User: The target, a Staphylococcus phage protein, ends in a phenylalanine. How does the starting binder meet that residue?

Target: MNCQTESVVRLCVRYAEQLSVFEEFTVLDILGDISVDQISDSTLYYICEKFYLLVLQNNVMGVKIIENNMETVCEVKYKKMF

Starting minibinder: QFEFSNEKEREKWRKVIYKLLDIIVEAYKNGDDEKVEEILGILKGFDLSIVSEAMMEFAENYPSEETARIVRYVYNILWEFYLEEFLQ

Structure prediction before any mutation:
């Protein structure tokens, strides 16, 4: 499931980079907005973890982590700063 | 140790870049295109990763839509420059 899942990750990154300044979000918010539903829990957590790592690596333009002490990586909160 | 020396030097340059961001944002607001081009030329000499770190700190300290728009404009110019350098 590498190509389809990686394509969803890239869509999440592109979507987040186009968000309004100061908008706060989770990966679940993005997936809902781009109508990605009917994915397994394991695929969902993979997407959330990849997105999290990309933000940590400074590979999502203008996006920072604002809340990281969550039960799951899919609940990590981000904010668009520029 | 070497790691401490590199980290201290990286922090000194991030502070320099932060001051350059202060200058370029003000120049942009004033329509001083010549100053904007001058500071862009200087910023192109730094690795984008350290510039992006300074940009994040700057955006946190000046949380306005105008500042964010200007920072994004500068980021995109630097990114296009680095992409052109990579493809050569």
């Amino acid at each position: 499931m590498n190509c389809q899942t990686e394509s969803v990750v890239r869509l999440c990154v592109r979507y987040a980079e186009q968000l309004s300044v100061f908008e706060e979000f989770t990966v679940l918010d993005i997936l809902g907005d781009i109508s990605v539903d009917q994915i397994s829990d394991s695929t969902l957590y993979y997407i959330c973890e990849k997105f999290y790592l990309l933000v940590l690596q400074n590979n999502v333009m203008g996006v920072k982590i604002i809340e990281n002490n969550m039960e799951t990586v899919c609940e990590v909160k981000y904010k668009k700063m520029f | 140790q070497f790691e401490f020396s590199n980290e201290k030097e990286r922090e000194k340059w991030r502070k320099v870049i932060y001051k350059l961001l202060d200058i370029i944002v003000e120049a942009y607001k004033n329509g001083d295109d010549e100053k904007v081009e001058e500071i862009l030329g200087i910023l192109k000499g730094f690795d984008l990763s350290i510039v992006s770190e300074a940009m994040m700190e700057f955006a946190e300290n000046y949380p306005s839509e105008e500042t964010a728009r200007i920072v994004r404009y500068v980021y995109n110019i630097l990114w296009e420059f680095y992409l052109e350098e990579f493809l050569q």

Expert: That is target F82, and the binder's helices 3 and 4 gather M55, M56, A68, V71, R72 and Y75 around it. The rest of the site is mostly loop and strand. All structures here are predicted, and each gain, loss or tie is a computed judgement rather than a measurement. Every mutation is in the binder, and each design is compared with the parent, the best one so far.

User: What happens with M56->A, E65->L and Y75->W?

Expert: The design ranks worse, with no reliable placement on the target. M56 spans target G62, V63, K64, M81 and F82, a reach alanine lacks. Y75 rests on target M61 and F82, where tryptophan needs more room, while E65 only grazes target F22. Any of the three could be responsible.

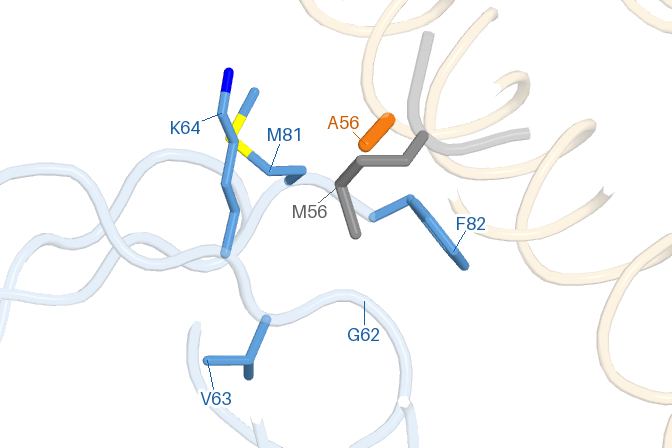
M56->A beside target G62, V63, K64, M81 and F82, with the old side chain gray, the new one orange and target residues blue. Only one of the repeated predictions is pictured each time, with dashes for its possible hydrogen bonds; the text counts only contacts that most of the models share.

User: And E60->D, A68->E and R72->P?

Expert: This scores below the parent, and its binding mode is uncertain. Aspartate shortens the side chain that forms a salt bridge with target K64, and glutamate brings charge against target V21 and F82. Proline removes R72's hydrogen bond to the target F82 backbone and may distort helix 4.

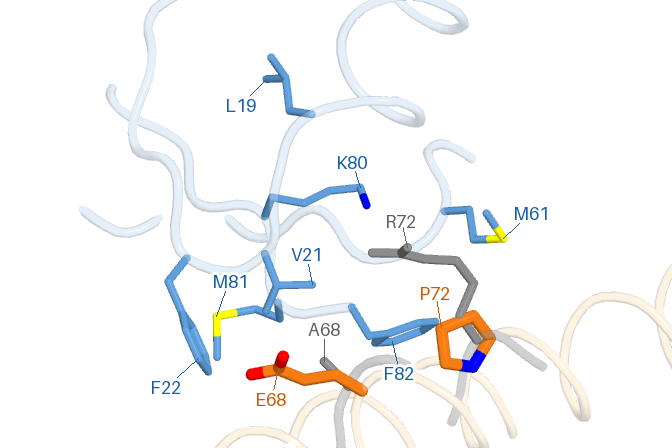
R72->P and A68->E near target V21, M61, K80 and F82.

User: How about A59->L, E60->L and A68->Y?

Expert: The modelled interface deteriorates, leaving no dependable pose. Leucine at 60 cannot pair with target K64's charge. Both alanines already touch the target, A59 at M81 and A68 at V21 and F82, so larger residues may crowd it.

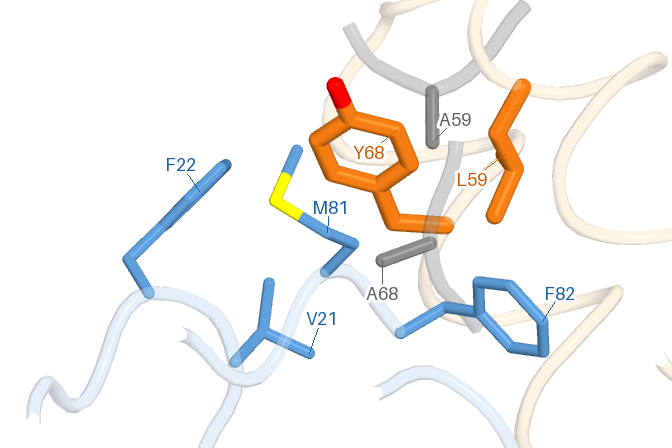
A68->Y and A59->L beside target V21, F22, M81 and F82.

User: What do M56->N and A59->V do?

Expert: The design ranks better and becomes the parent. N56 touches fewer residues than methionine but hydrogen-bonds to the backbone of target V63, staying against K64 and M81. V59 extends alanine's contact with target M81 to F22 and F82. Binder S52 loses its hydrogen bond to target N58, and E60 keeps its salt bridge with less packing. The backbone bond and added nonpolar contact plausibly outweigh those losses, though neither mutation is tested alone.

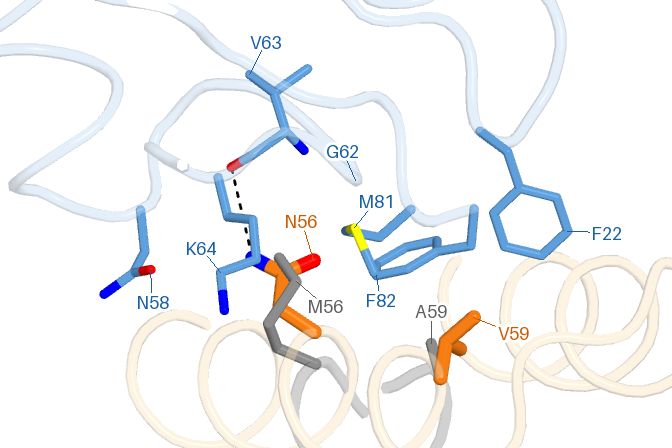
M56->N and A59->V near target F22, V63, K64, M81 and F82.

User: What about V59->M, E60->Y and A68->R?

Expert: It scores far below the parent and cannot be placed reliably. The salt bridge to target K64 is forfeited, methionine lengthens a side chain already against target F22, M81 and F82, and arginine puts bulk and charge beside target V21. Their effects cannot be separated.

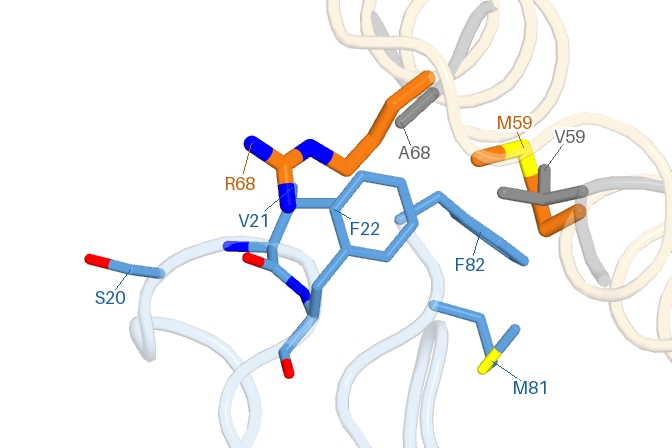
A68->R and V59->M, laid onto the parent's pose, near target V21, F22, M81 and F82.

User: And A68->P with R72->L?

Expert: The modelled interface deteriorates sharply, with no trustworthy pose. In this parent, R72 hydrogen-bonds to the backbone of target E17 and F82, which leucine's side chain cannot do. Proline may also disturb helix 4 where it meets target V21 and F82.

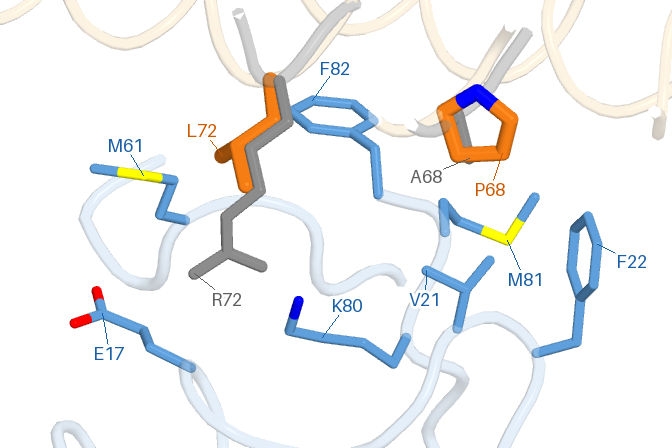
R72->L and A68->P near target E17, V21, M61 and F82.

User: What does S52->N do?

Expert: It ranks far better and is the new parent. Serine only brushes target N58 and F82, whereas asparagine hydrogen-bonds to the backbone of target V60 and G62. Its amide can both donate and accept, which suits a loop's exposed backbone. Binder S49 and E53 also settle against target N58, and N56 against G62, suggesting that helix 3 seats more closely.

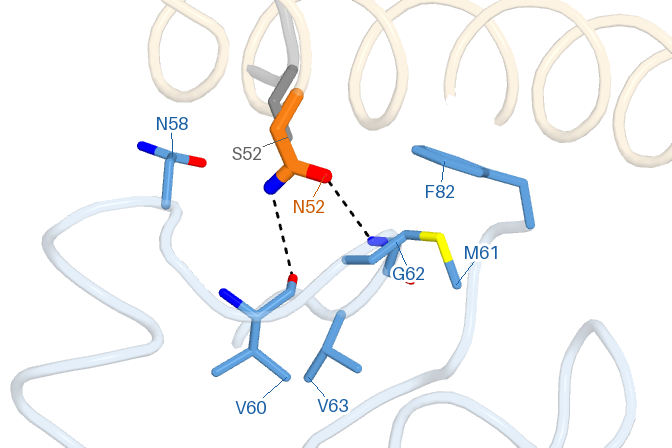
S52->N beside target N58, V60, M61 and G62.

User: And E53->M?

Expert: It ranks about level, so E53 stays. Methionine keeps glutamate's contact with target N58 but loses the hydrogen bond. Binder N52 gains one to that residue's backbone, perhaps compensating.

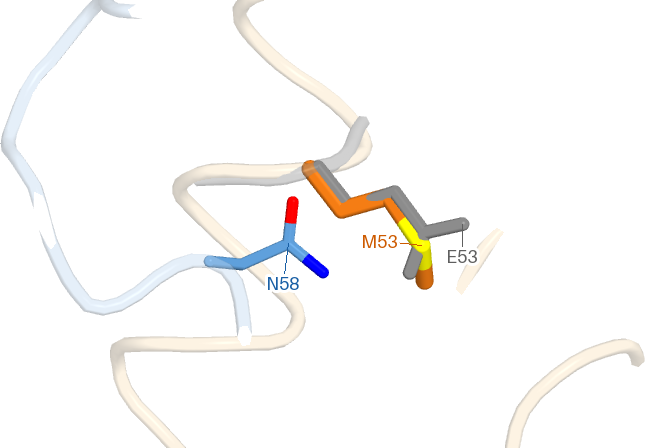
E53->M beside target N58.

User: How do N56->W, V59->F and R72->S fare?

Expert: Together they score far below the parent, and the pose is unresolved. Tryptophan replaces the amide bonded to target V63's backbone, and phenylalanine adds a ring where valine already meets target F22, M81 and F82. Serine is probably too short for R72's bond to the target E17 backbone.

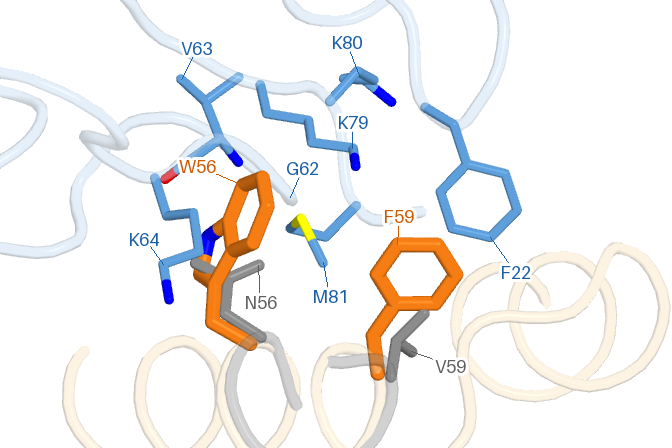
N56->W and V59->F, laid onto the parent's pose, near target F22, V63, K64 and M81.

User: What about V59->I and N76->D?

Expert: The modelled interface holds steady, and neither is kept. Isoleucine, branched like valine and one carbon larger, touches the same target F22, M81 and F82. Residue 76 only skims target M61 either way, while binder R72 gains contact with it.

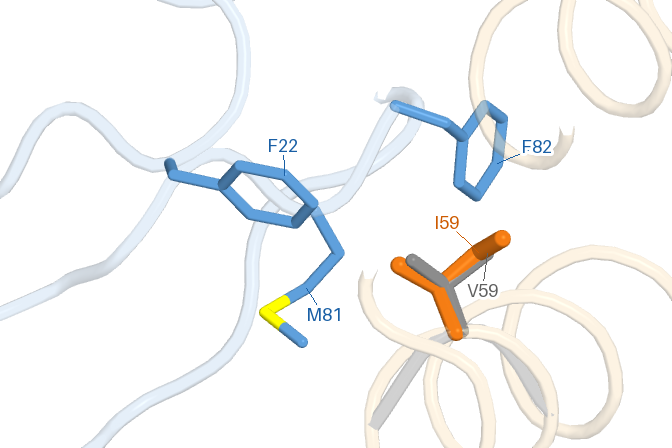
V59->I beside target F22, M81 and F82.

User: And N52->K, A68->Y and Y75->F?

Expert: This design ranks far worse and has no dependable placement. Lysine is unlikely to reproduce N52's bonds to the backbone of target V60 and G62, and tyrosine may crowd target V21 and F82. Residue 75, against target M61 and F82, loses only a hydroxyl, but its own effect is unknown.

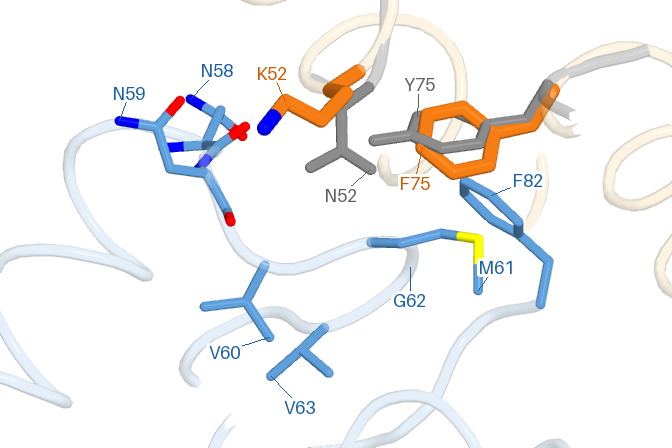
N52->K and Y75->F, laid onto the parent's pose, near target V60, M61, G62 and F82.

User: What does V59->F do alone?

Expert: The design scores far below the parent, with no convincing pose. The space among target F22, M81 and F82 apparently takes valine or isoleucine but not an aromatic ring. This mutation could by itself explain the result with N56->W and R72->S.

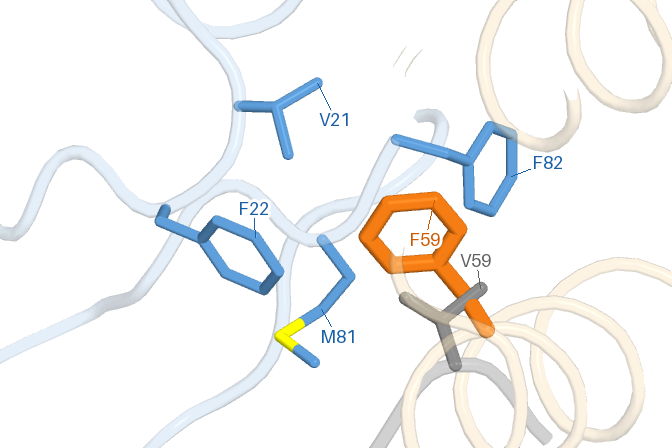
V59->F beside target V21, F22, M81 and F82.

User: How about S64->T and W79->R?

Expert: The modelled interface improves, and both pass into the parent. Binder W79 has no consistent target contact, but arginine forms a salt bridge with target E17. Loop residue 64 merely grazes target F22 before and after, so the charge pair is the likelier cause, though it is not isolated.

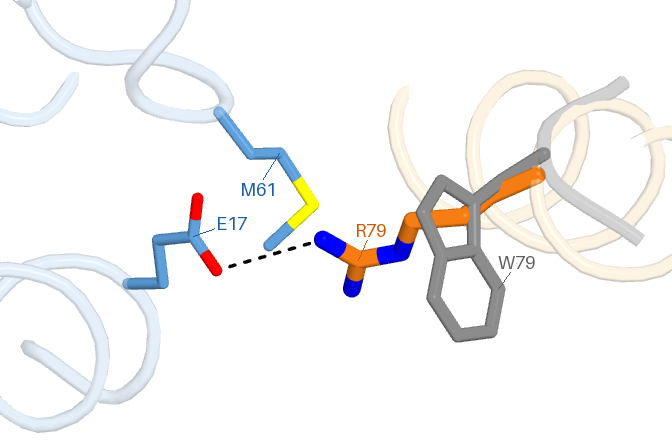
W79->R near target E17 and M61.

User: And E53->K with A68->Y?

Expert: It ranks far worse, and the binder's position becomes uncertain. Lysine reverses the charge beside target N58, and tyrosine needs far more room than alanine against target V21 and F82. Since 53 tolerates methionine, crowding at 68 is the stronger suspect, but lysine is not cleared.

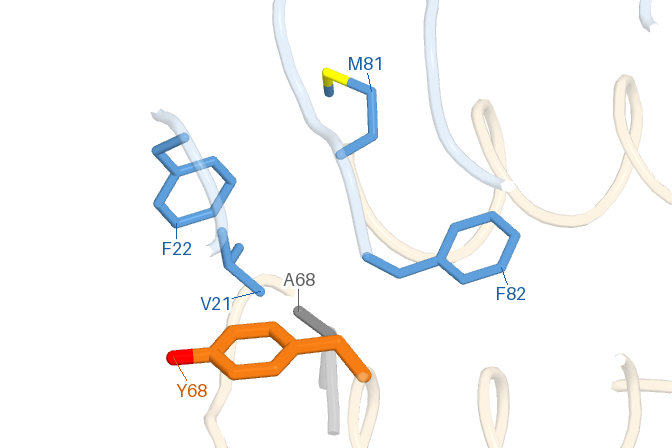
A68->Y beside target V21, F22, M81 and F82.

User: What happens with E53->D and M55->A?

Expert: The score is essentially unchanged, so the parent stays. D53 still lies against target N58 and adds a hydrogen bond involving backbone, while A55 still touches target F82. Binder N52 and R72 gain contact with target N58 and M61, respectively. Methionine's length seems dispensable here.

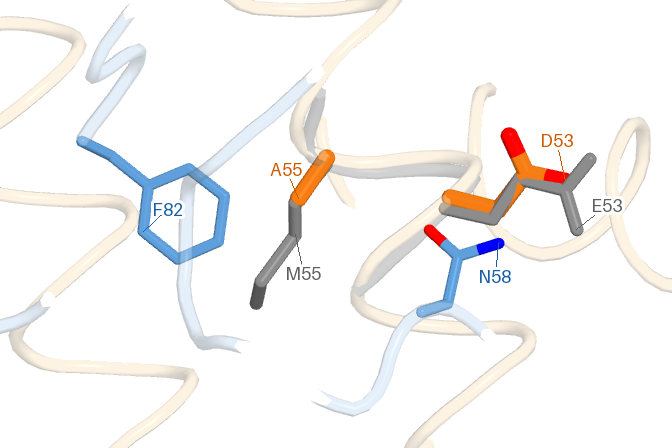
E53->D and M55->A beside target N58 and F82.

User: And N52->F?

Expert: The modelled interface deteriorates greatly, leaving no reliable pose. Phenylalanine's ring cannot make asparagine's hydrogen bonds to the backbone of target V60 and G62, and may obstruct that loop. Alongside S52->N, this points to a compact amide as the fit.

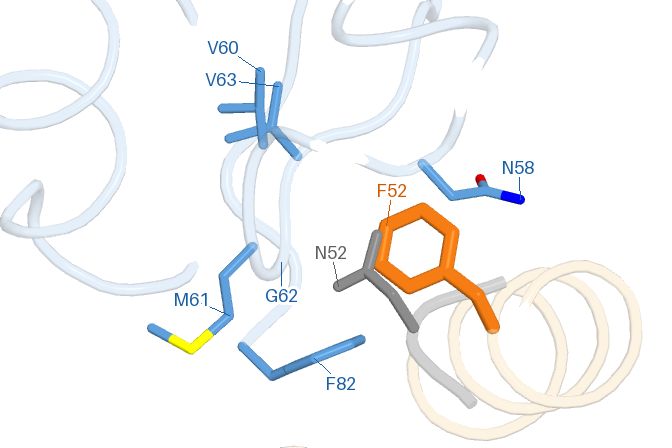
N52->F beside target N58, V60, M61 and G62.

User: What about E65->K?

Expert: It ties with the parent and is not kept. Either side chain only brushes target F22, which probably explains why reversing the charge matters so little.

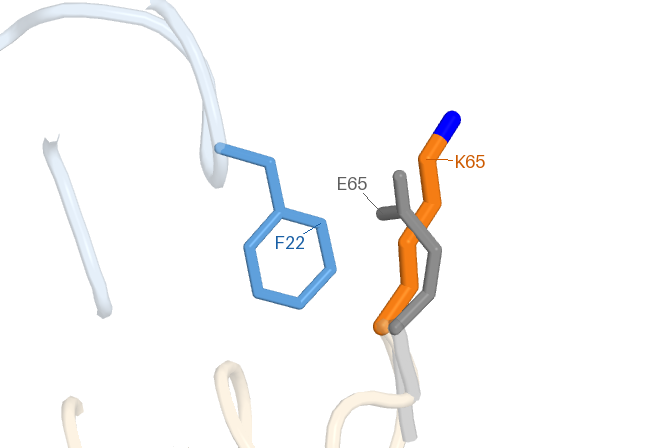
E65->K near target F22.

User: And I50->V, V71->L and N76->I?

Expert: The design scores above the parent and replaces it. I76 settles onto target M61, a nonpolar partner that asparagine only skims. L71 keeps valine's contact with target F82, and residue 50 has no steady target contact either way. Elsewhere, binder N52 and E60 gain packing on target N58 and K64, R72 bonds to the target L19 backbone, and V59 leaves F82. Better nonpolar packing along helix 4 is a plausible cause, but no mutation earns sole credit.

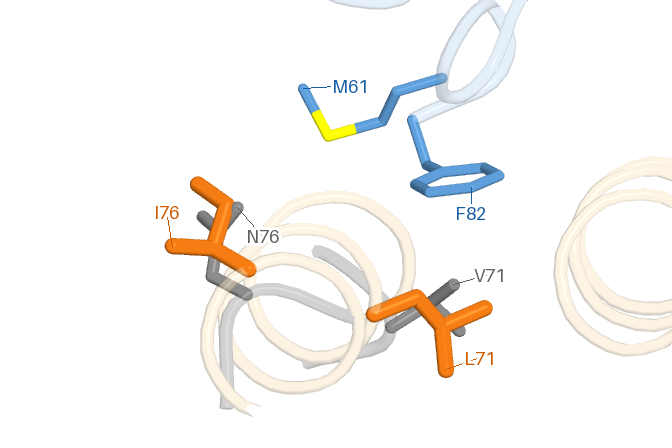
V71->L and N76->I beside target M61 and F82.

User: Which design is best overall?

Expert: That last one, which ranks far better than the start and has a confidently predicted interface. It carries I50->V, S52->N, M56->N, A59->V, S64->T, V71->L, N76->I and W79->R.

Final sequence: QFEFSNEKEREKWRKVIYKLLDIIVEAYKNGDDEKVEEILGILKGFDLSVVNEAMNEFVENYPTEETARILRYVYIILREFYLEEFLQ

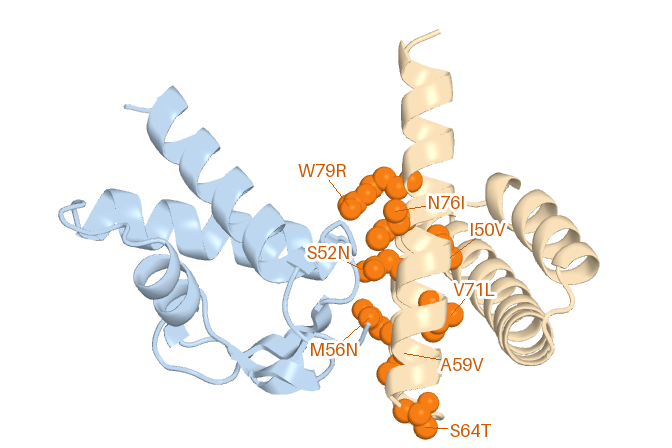
The final complex, with the target pale blue, the binder pale orange and side chains that differ from the start as orange spheres.

User: So what does this target want from a binder?

Expert: The predictions favor compact amides facing the target's backbone: binder N52 for V60 and G62, the best-supported gain, and N56 for V63. They favor valine or isoleucine at binder 59, against target F22 and M81. Binder M55, A68, L71 and Y75 surround target F82, and I76 covers target M61. At the edges, binder E60 pairs with target K64 and R79 with target E17, while R72 bonds to target backbone despite the like charge of nearby K80. Binder positions 53, 55 and 65 allow some variation.

The predictions disfavor phenylalanine at 52 or 59, each costly alone. Every design replacing A68, E60 or R72 also ranks worse, though always with other mutations, so the cautious choice is a small residue at 68, glutamate at 60 and arginine at 72.